The starting design is an antibody Fv that sits against the β-sheet of its target, a cold-shock domain (CSD) protein from Lentilactobacillus, with VH making nearly all of the contact. Every structure and binding effect described here comes from computation, and none has been measured.

The target sequence: MLYGTIKTYNAKNGFGFIDQDEGDTLFFFKNAFHEEDYRRIQPGAKVSFVVVEGQKGPQAAKGQIVDD

The starting Fv: VH: QVQLVQSGAEVKKPGASVKVSCKASGYTFTDFDINWMRQAPGQGLEWMGWINPILRTTKYADKFQGRVTFTLDTSISTAYMELSRLRSDDTAVYYCARELSYEFEFEYWGQGTLVTVSS VL: DVVMTQSPLSLPVTLGQPASISCRSSQSFLNSDGNNNLHWYLQKPGQSPQLLIYKLSNRASGVPDRFSGSGSGTDFTLKISRVEAEDVGVYYCMQVLQLPLTFGQGTKLEIK

Modelled complex:
Amino acid sequence: MLYGTIKTYNAKNGFGFIDQDEGDTLFFFKNAFHEEDYRRIQPGAKVSFVVVEGQKGPQAAKGQIVDD
Amino acid sequence: QVQLVQSGAEVKKPGASVKVSCKASGYTFTDFDINWMRQAPGQGLEWMGWINPILRTTKYADKFQGRVTFTLDTSISTAYMELSRLRSDDTAVYYCARELSYEFEFEYWGQGTLVTVSS
Amino acid sequence: DVVMTQSPLSLPVTLGQPASISCRSSQSFLNSDGNNNLHWYLQKPGQSPQLLIYKLSNRASGVPDRFSGSGSGTDFTLKISRVEAEDVGVYYCMQVLQLPLTFGQGTKLEIK
Repeated sequence: MLYGTIKTYNAKNGFGFIDQDEGDTLFFFKNAFHEEDYRRIQPGAKVSFVVVEGQKGPQAAKGQIVDD
Repeated sequence: QVQLVQSGAEVKKPGASVKVSCKASGYTFTDFDINWMRQAPGQGLEWMGWINPILRTTKYADKFQGRVTFTLDTSISTAYMELSRLRSDDTAVYYCARELSYEFEFEYWGQGTLVTVSS
Repeated sequence: DVVMTQSPLSLPVTLGQPASISCRSSQSFLNSDGNNNLHWYLQKPGQSPQLLIYKLSNRASGVPDRFSGSGSGTDFTLKISRVEAEDVGVYYCMQVLQLPLTFGQGTKLEIK
């Protein structure tokens, strides 16, 4: 599991970017997270994920909101 | 509302370069990819590539690799496409377009820029 | 490269009648997720293209429900249930299955 913080999130269009704790800024679709977490996806949220290859390069998958 | 406003028409000689601007407004410029297309007179559409404003990464269609460069000026929300070593079959209307959701849905298009290459 | 072939290339339609535009690919979109790699655009006379249908069947914002998209494998269809005067223009399909992205050659719809 890798960790980072949501940098941006476009809720209307269902995508955003993660600032990884270690690594480059990473793209994600909202469906990288469970539907029950969708309303918790917002700038500043701490997240865990894995990196997979998408059509346009690396992206997050298996996203989870990390509780405080 | 979302708008993409392109620079004006250009007339060039073979061998020259052209740089087309695409100024975005009505949204957060860095959130969305910009793609470039062209349309030769009376012809269909041709995809040229994309640029990602946050990652500053580009992809060029192989046909244009080595002749095209995409750049950005995020301080004025503007994307640029430069095409070099122009030839007569580069005569076309050039378009910028913003994606809807990172999957090549070209939701908003600029008004187009006619580039005419003639000797 | 994936070649997208549209038919017909010219489509004269009587106002109020249905219209159907076919788009065929040179490579199969094999499964339902692959079938979503198709978008449709309308270019009205003198205008830039506008997104009409994305991911096979989703209408873009502001597109009336008389427009619908469907298809699978290599064969895709855009339908207009009742053609209106504002529907005049050139329709393009575009595949996003693989790079380079490619458009069909266009179907010009006109009112006869």

Numbering runs sequentially along each chain rather than by an antibody scheme. Binder residues carry a VH or VL prefix, and the rest belong to the target.

The target's strands expose four phenylalanines, F15, F17, F27 and F29, which the three VH CDR loops cover between them. Nearby, a target loop presents Q55 and K56. The lysine forms salt bridges with VH D33 and VH E99 and lies against VH W50, VH Y102 and VH F104, while Q55 hydrogen-bonds to the backbone of VL V96. Each mutant is compared with the parent sequence, meaning the best design up to that point.

What happens with VH Y102V+E103V? In CDR-H3, the tyrosine lies across target F27, F29 and K56, and the glutamate rests on F29. Predicted binding is much weaker, and the mutant cannot be placed reliably on the target. Two short, β-branched side chains may fail to reach the rings or may distort the loop, though the pair does not separate their effects.

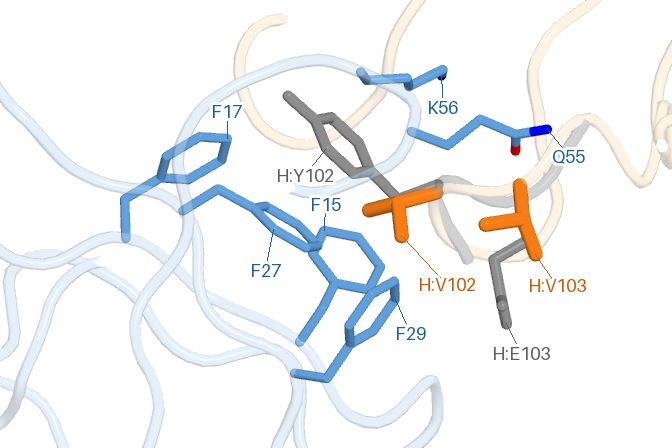
VH Y102V+E103V overlaid on the parent pose near target F27, F29 and K56, with old side chains in gray, new ones in orange and target residues in blue. Each close-up shows one of several predicted models, with close polar atoms joined by dashes; a bond that most other predictions lack is treated as absent in the text.

How does VH W50D+Y102T fare? Both original aromatics flank target K56, and the tyrosine also covers F27 and F29. The predicted effect is strongly negative, with no well-defined complex. Another acid near a lysine might look attractive, but it probably cannot replace two rings around the lysine's hydrocarbon stem.

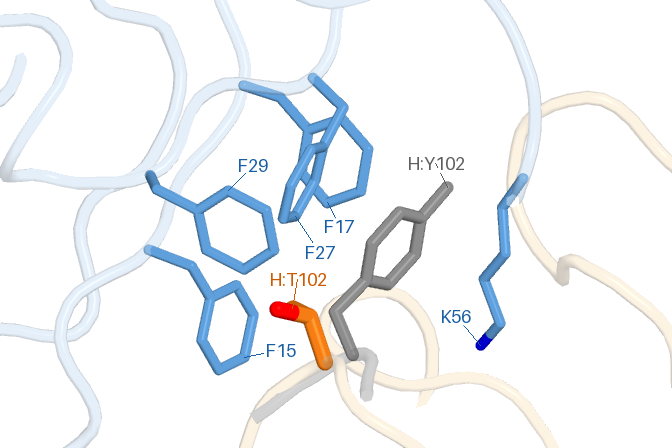
VH Y102T overlaid on the parent pose, beside target F27, F29 and K56.

What about VH S101G+E103G? The serine touches target F15 and the glutamate touches F29. This pair is computed to be highly unfavorable, and no dependable binding geometry emerges. Glycine removes both side chains and frees the backbone, which may make CDR-H3 harder to hold in shape.

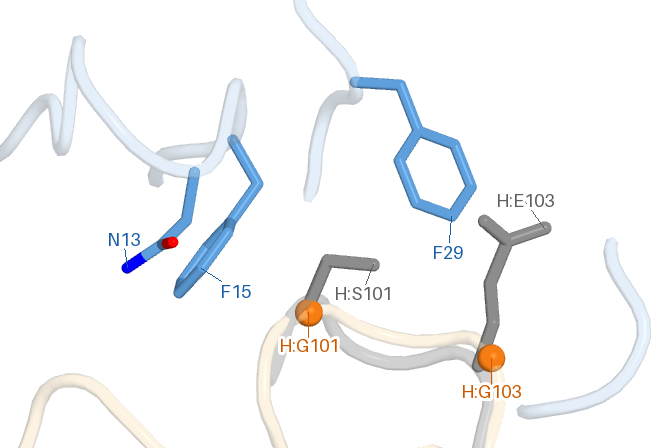
VH S101G+E103G overlaid on the parent pose, with target N13, F15 and F29.

Where does VH L100I+S101E lead? The leucine only grazes target N13 and F15, while the serine sits against F15. The mutant is predicted to bind far more weakly. Its position on the target is uncertain, so the cause is a guess: the glutamate may crowd the ring with a charged group, or isoleucine's branching may disturb the loop.

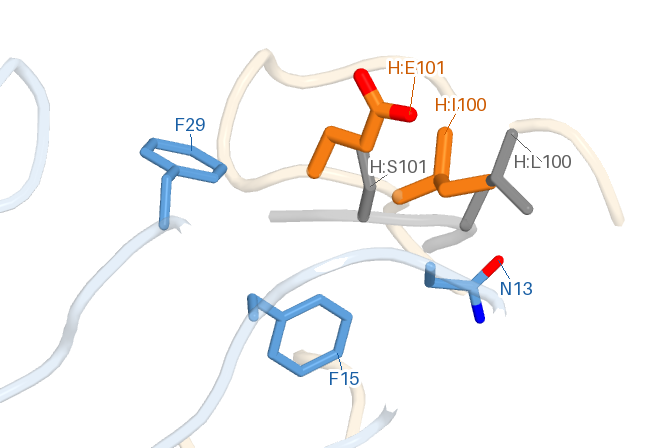
VH L100I+S101E with target N13, F15 and F29.

What comes of VH Y102M + VL L99K? The tyrosine spans target F27, F29 and K56, whereas the CDR-L3 leucine has no consistent target contact. The combination is predicted to strengthen binding, and it becomes the parent sequence.

VH M102 lies against F15 and F27 and hydrogen-bonds to K56 through its backbone. VL K99 reaches the backbone of Q55 with another hydrogen bond, and VH I54 picks up T25. Flexible, nonpolar methionine plausibly molds itself to the phenylalanines, so a ring is not essential here, although either mutation could account for the gain.

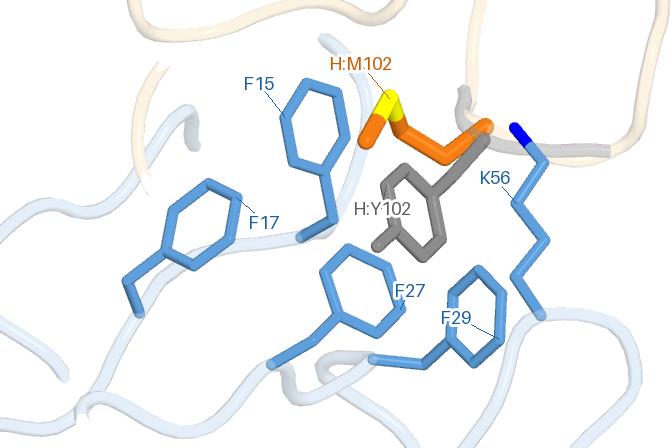
VH Y102M among target F15, F17, F27, F29 and K56.

How does the new parent respond to VH L100F+E103N? The leucine brushes target N13 and F15, and the glutamate leans on F29. The predicted effect is large and negative. The phenylalanine merely skims N13, and the asparagine leaves F29 for a faint contact with Q55. VH I54 also loses T25, and VH M102 loses its hydrogen bond, suggesting a disturbance that spreads beyond the mutated positions.

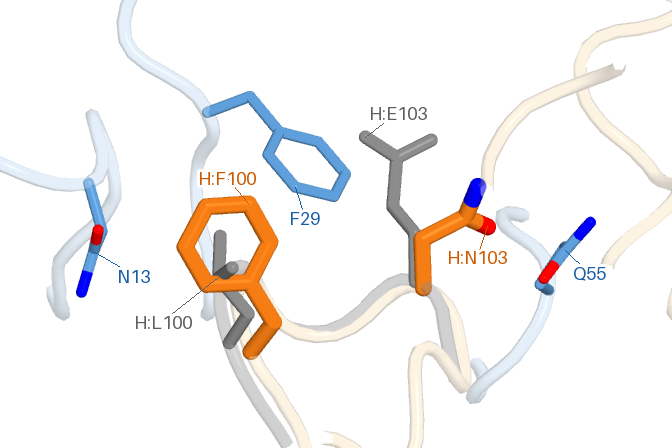
VH L100F+E103N with target N13, F29 and Q55.

What does one added hydroxyl do in VH F32Y? The original CDR-H1 ring sits on target F15. Predicted binding is essentially unchanged, so the parent sequence stays. The tyrosine keeps F15 and adds hydrogen bonds to N10 and N13, while the VH L100 backbone gains one to N13. These bonds may only repay the cost of taking polar groups away from water.

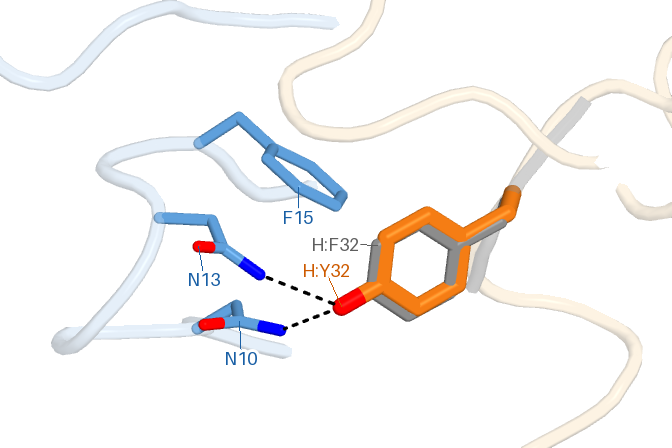
VH F32Y beside target N10, N13 and F15.

What is the effect of VH E99D? The glutamate supplies one of the two salt bridges to target K56. Shortening it is predicted to weaken binding. The aspartate still forms the bridge, and VH D33 even adds packing against K56, so the contacts do not readily explain the result. The longer acid may simply reach the lysine with better geometry.

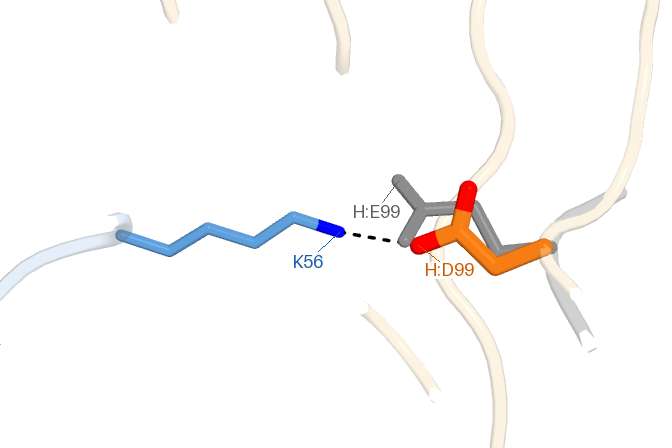
VH E99D beside target K56.

And VH L100T on its own? The leucine makes only glancing contact with target N13 and F15. The mutation is computed to be strongly unfavorable, leaving no trustworthy arrangement of the complex. Such light contacts hardly account for this, so the leucine may instead support the conformation of CDR-H3. That would fit the two earlier mutants that replaced it.

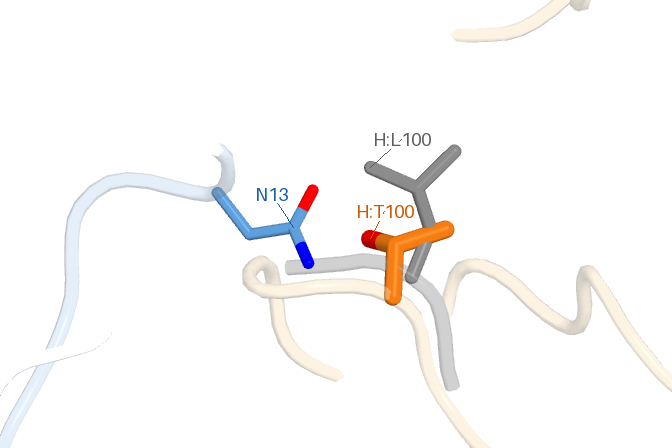
VH L100T overlaid on the parent pose near target N13.

What follows from VH D33A? This aspartate is the other salt-bridge partner of target K56. Predicted binding is far weaker, and the Fv finds no convincing placement. Alanine cannot pair with a charge, and the remaining acid at VH E99 apparently does not suffice to anchor the lysine.

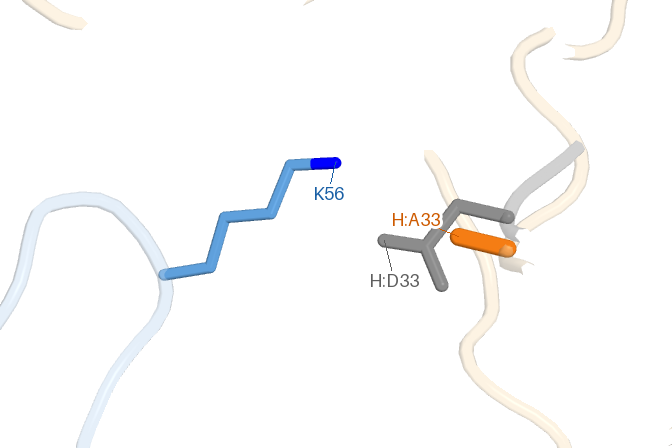
VH D33A overlaid on the parent pose near target K56.

How about VH E103I+F104M? The glutamate contacts target F29, and the phenylalanine lies along Q55 and K56. The computed effect is about neutral, and the pair is not carried forward. Both replacements keep those contacts, though VH M102 loses its backbone hydrogen bond. These positions seem to offer mainly packing surface, without a strict need for a charge or a ring.

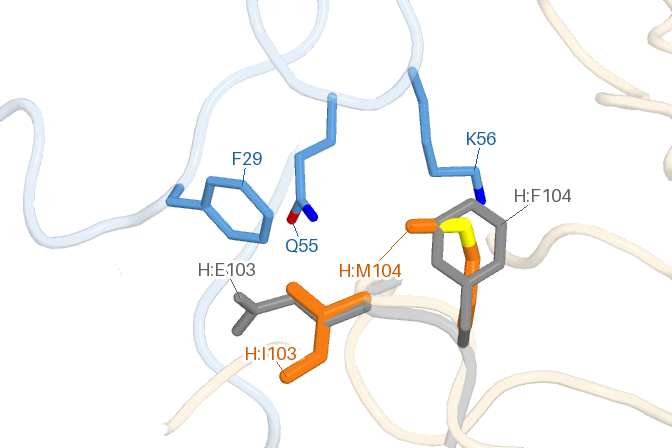
VH E103I+F104M with target F29, Q55 and K56.

What does VH D31E+F32Y do in CDR-H1? The aspartate is just within reach of target T8, F15 and F17, and the phenylalanine rests on F15. This mutant is predicted to bind more tightly, and both mutations join the parent sequence.

VH E31 now hydrogen-bonds to N10. VH Y32 again keeps F15 and bonds to N10 and N13, and the VH L100 backbone again bonds to N13. Since the tyrosine alone was neutral, the glutamate makes the difference, probably because its extra methylene brings the carboxylate within range of N10. Whether it would help without the tyrosine is untested.

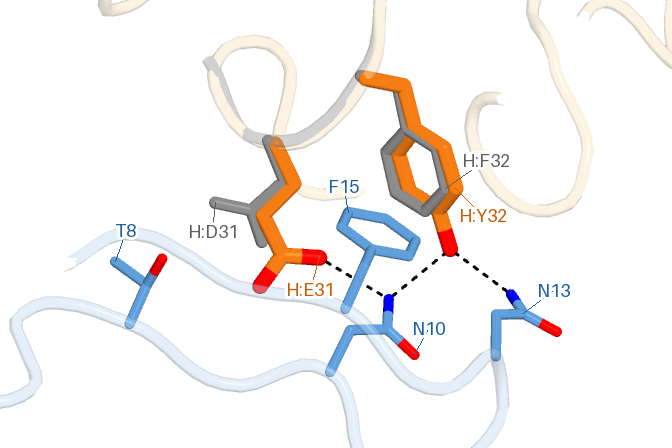
VH D31E+F32Y with target T8, N10, N13 and F15.

What happens in CDR-H2 with VH N52R? The asparagine scarcely reaches target F17. The predicted effect is strongly positive, and the arginine enters the parent sequence.

VH R52 lies against both F17 and F27, and VH I54 gains contact with K7. Arginine's long stem and flat, cationic tip suit aromatic rings, which is the likely source of the benefit. That appears to outweigh several costs: the new positive charge is close to K56, VH L55 leaves F17, and VH M102 gives up its hydrogen bond to K56.

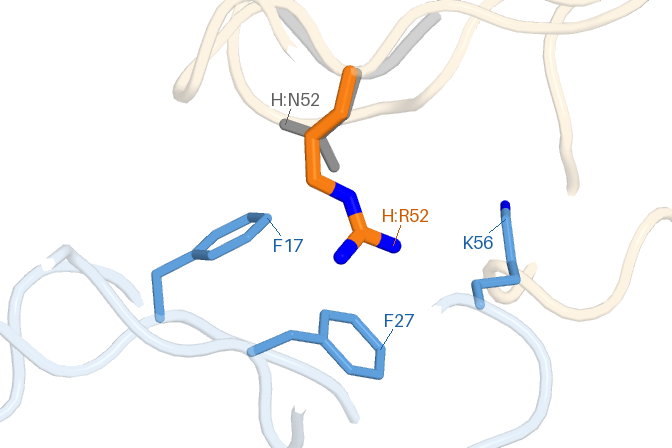
VH N52R with target F17, F27 and K56.

How does VH R52W + VL V96T compare? The arginine covers target F17 and F27 near the charge of K56, and the valine's backbone bonds to Q55. The pair is computed to be unfavorable.

Tryptophan touches F17, F27 and K56, and threonine keeps the Q55 bond. VH E31 and VH L55 gain F17 and VH M102 gains F29, while VH L100 loses its bond to N13. More contacts evidently need not mean stronger predicted binding. The rings may prefer a cation, although the VL mutation could also be responsible.

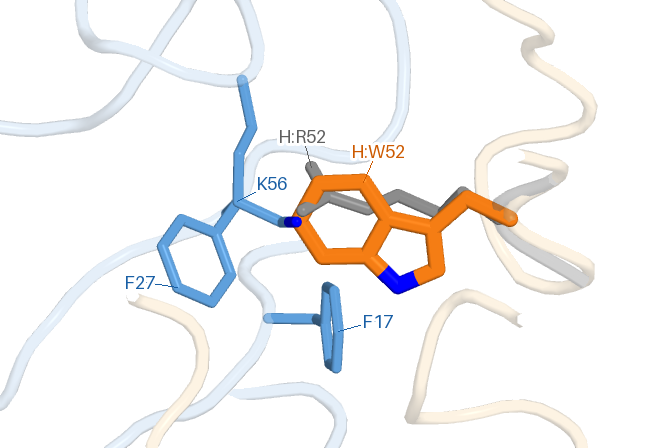
VH R52W with target F17, F27 and K56.

What results from VH R52S+F104L? The arginine lies on target F17 and F27, and the phenylalanine on Q55 and K56. Together the mutations are predicted to weaken binding greatly. Serine makes no lasting contact, leucine retains only K56, and the Fv shifts. VH Y32 moves onto N13, losing F15 and its bond to N10, while VH I54 trades K7 for F15 and VH L55 regains F17. The smaller side chains may no longer hold the original orientation.

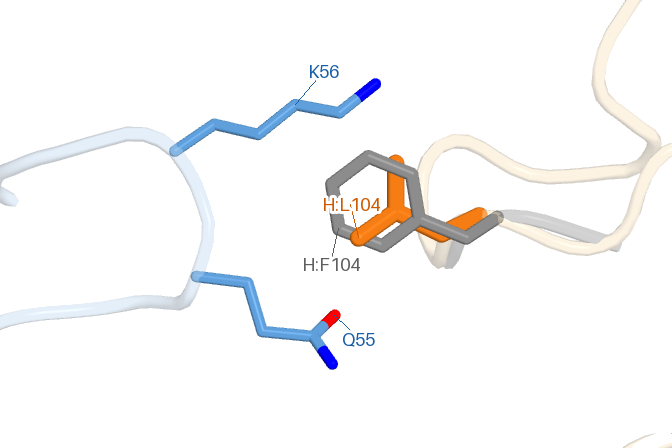
VH F104L near target Q55 and K56, with the parent overlaid on the mutant's pose.

What does the single mutation VH R52V show? It again replaces the arginine that spans target F17 and F27. The mutant is predicted to bind much more weakly. Valine has no stable contact with the target, and the only gain is VH D33 packing against K56. Nonpolar character seems to be of little use here without the length to reach the rings.

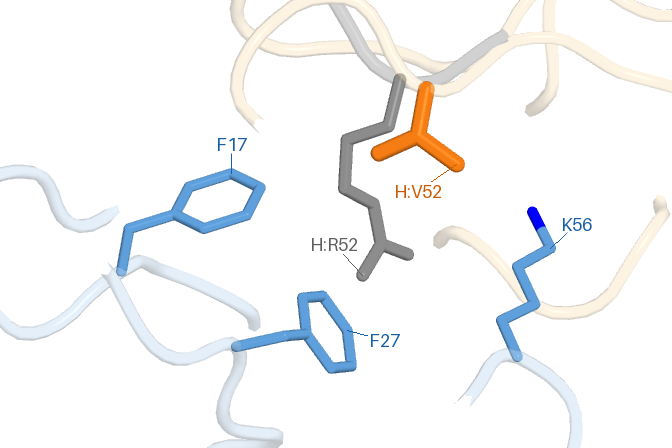
VH R52V with target F17, F27 and K56.

How does VH W50F+M102I turn out? The tryptophan borders target K56, and the methionine rests on F15 and F27. The computed effect is sharply negative. Phenylalanine still touches K56, and isoleucine keeps both rings while adding F29 and a backbone hydrogen bond to K56. However, VH R52 leaves F27 and presses against the like-charged K56. That rearrangement may explain the loss, but it cannot be assigned to either mutation alone.

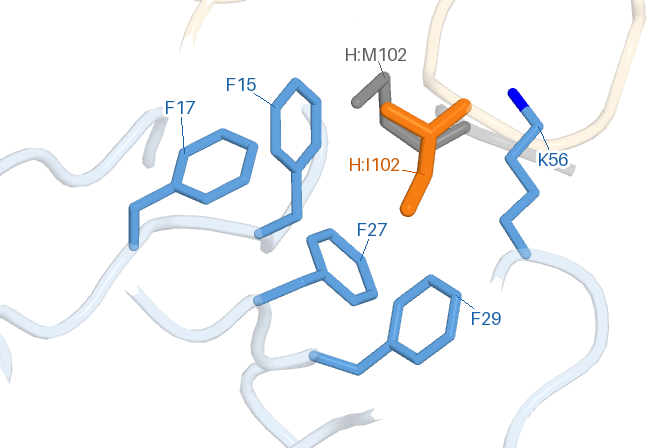
VH M102I among target F15, F17, F27, F29 and K56.

The best design overall carries VH D31E+F32Y+N52R+Y102M and VL L99K. Its interface is modelled with confidence, and it is predicted to bind far more tightly than the starting Fv.

Its sequence: VH: QVQLVQSGAEVKKPGASVKVSCKASGYTFTEYDINWMRQAPGQGLEWMGWIRPILRTTKYADKFQGRVTFTLDTSISTAYMELSRLRSDDTAVYYCARELSMEFEFEYWGQGTLVTVSS VL: DVVMTQSPLSLPVTLGQPASISCRSSQSFLNSDGNNNLHWYLQKPGQSPQLLIYKLSNRASGVPDRFSGSGSGTDFTLKISRVEAEDVGVYYCMQVLQKPLTFGQGTKLEIK

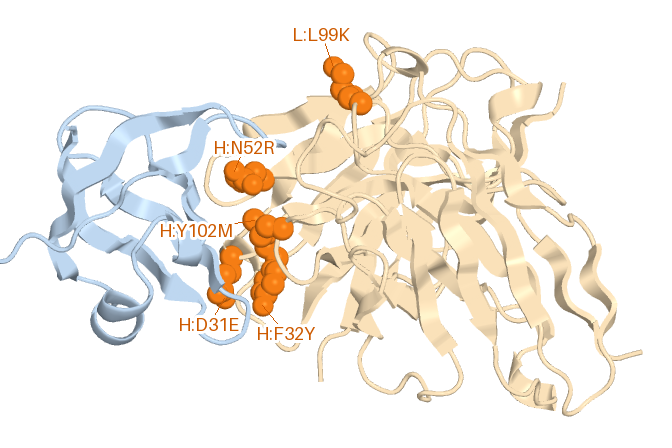
The whole final complex, with the target in pale blue, the binder in pale orange and the side chains that differ from the start as orange spheres.

Against this target, the predictions favor a binder that encloses K56 and covers the phenylalanine patch. For the lysine, that means two acids, VH D33 and the longer VH E99, with bulky neighbors at VH W50 and VH F104. For the patch, it means long, adaptable side chains: arginine at VH 52 across F17 and F27, and methionine at VH 102 across F15 and F27. VH 103 covers F29, apparently without needing its charge. At the rim, VH E31 and VH Y32 together supply hydrogen bonds to N10 and N13, nonpolar VH I54 and VH L55 cover K7, F17 and T25, and the VL V96 backbone holds Q55.

The predictions argue against removing the acid at VH 33, shortening the one at VH 99, putting a short residue at VH 52, or replacing VH L100, however little it seems to touch. On the less direct evidence of paired mutations, they also disfavor a smaller side chain at VH 50, β-branched residues at VH 102 and glycines in the middle of CDR-H3.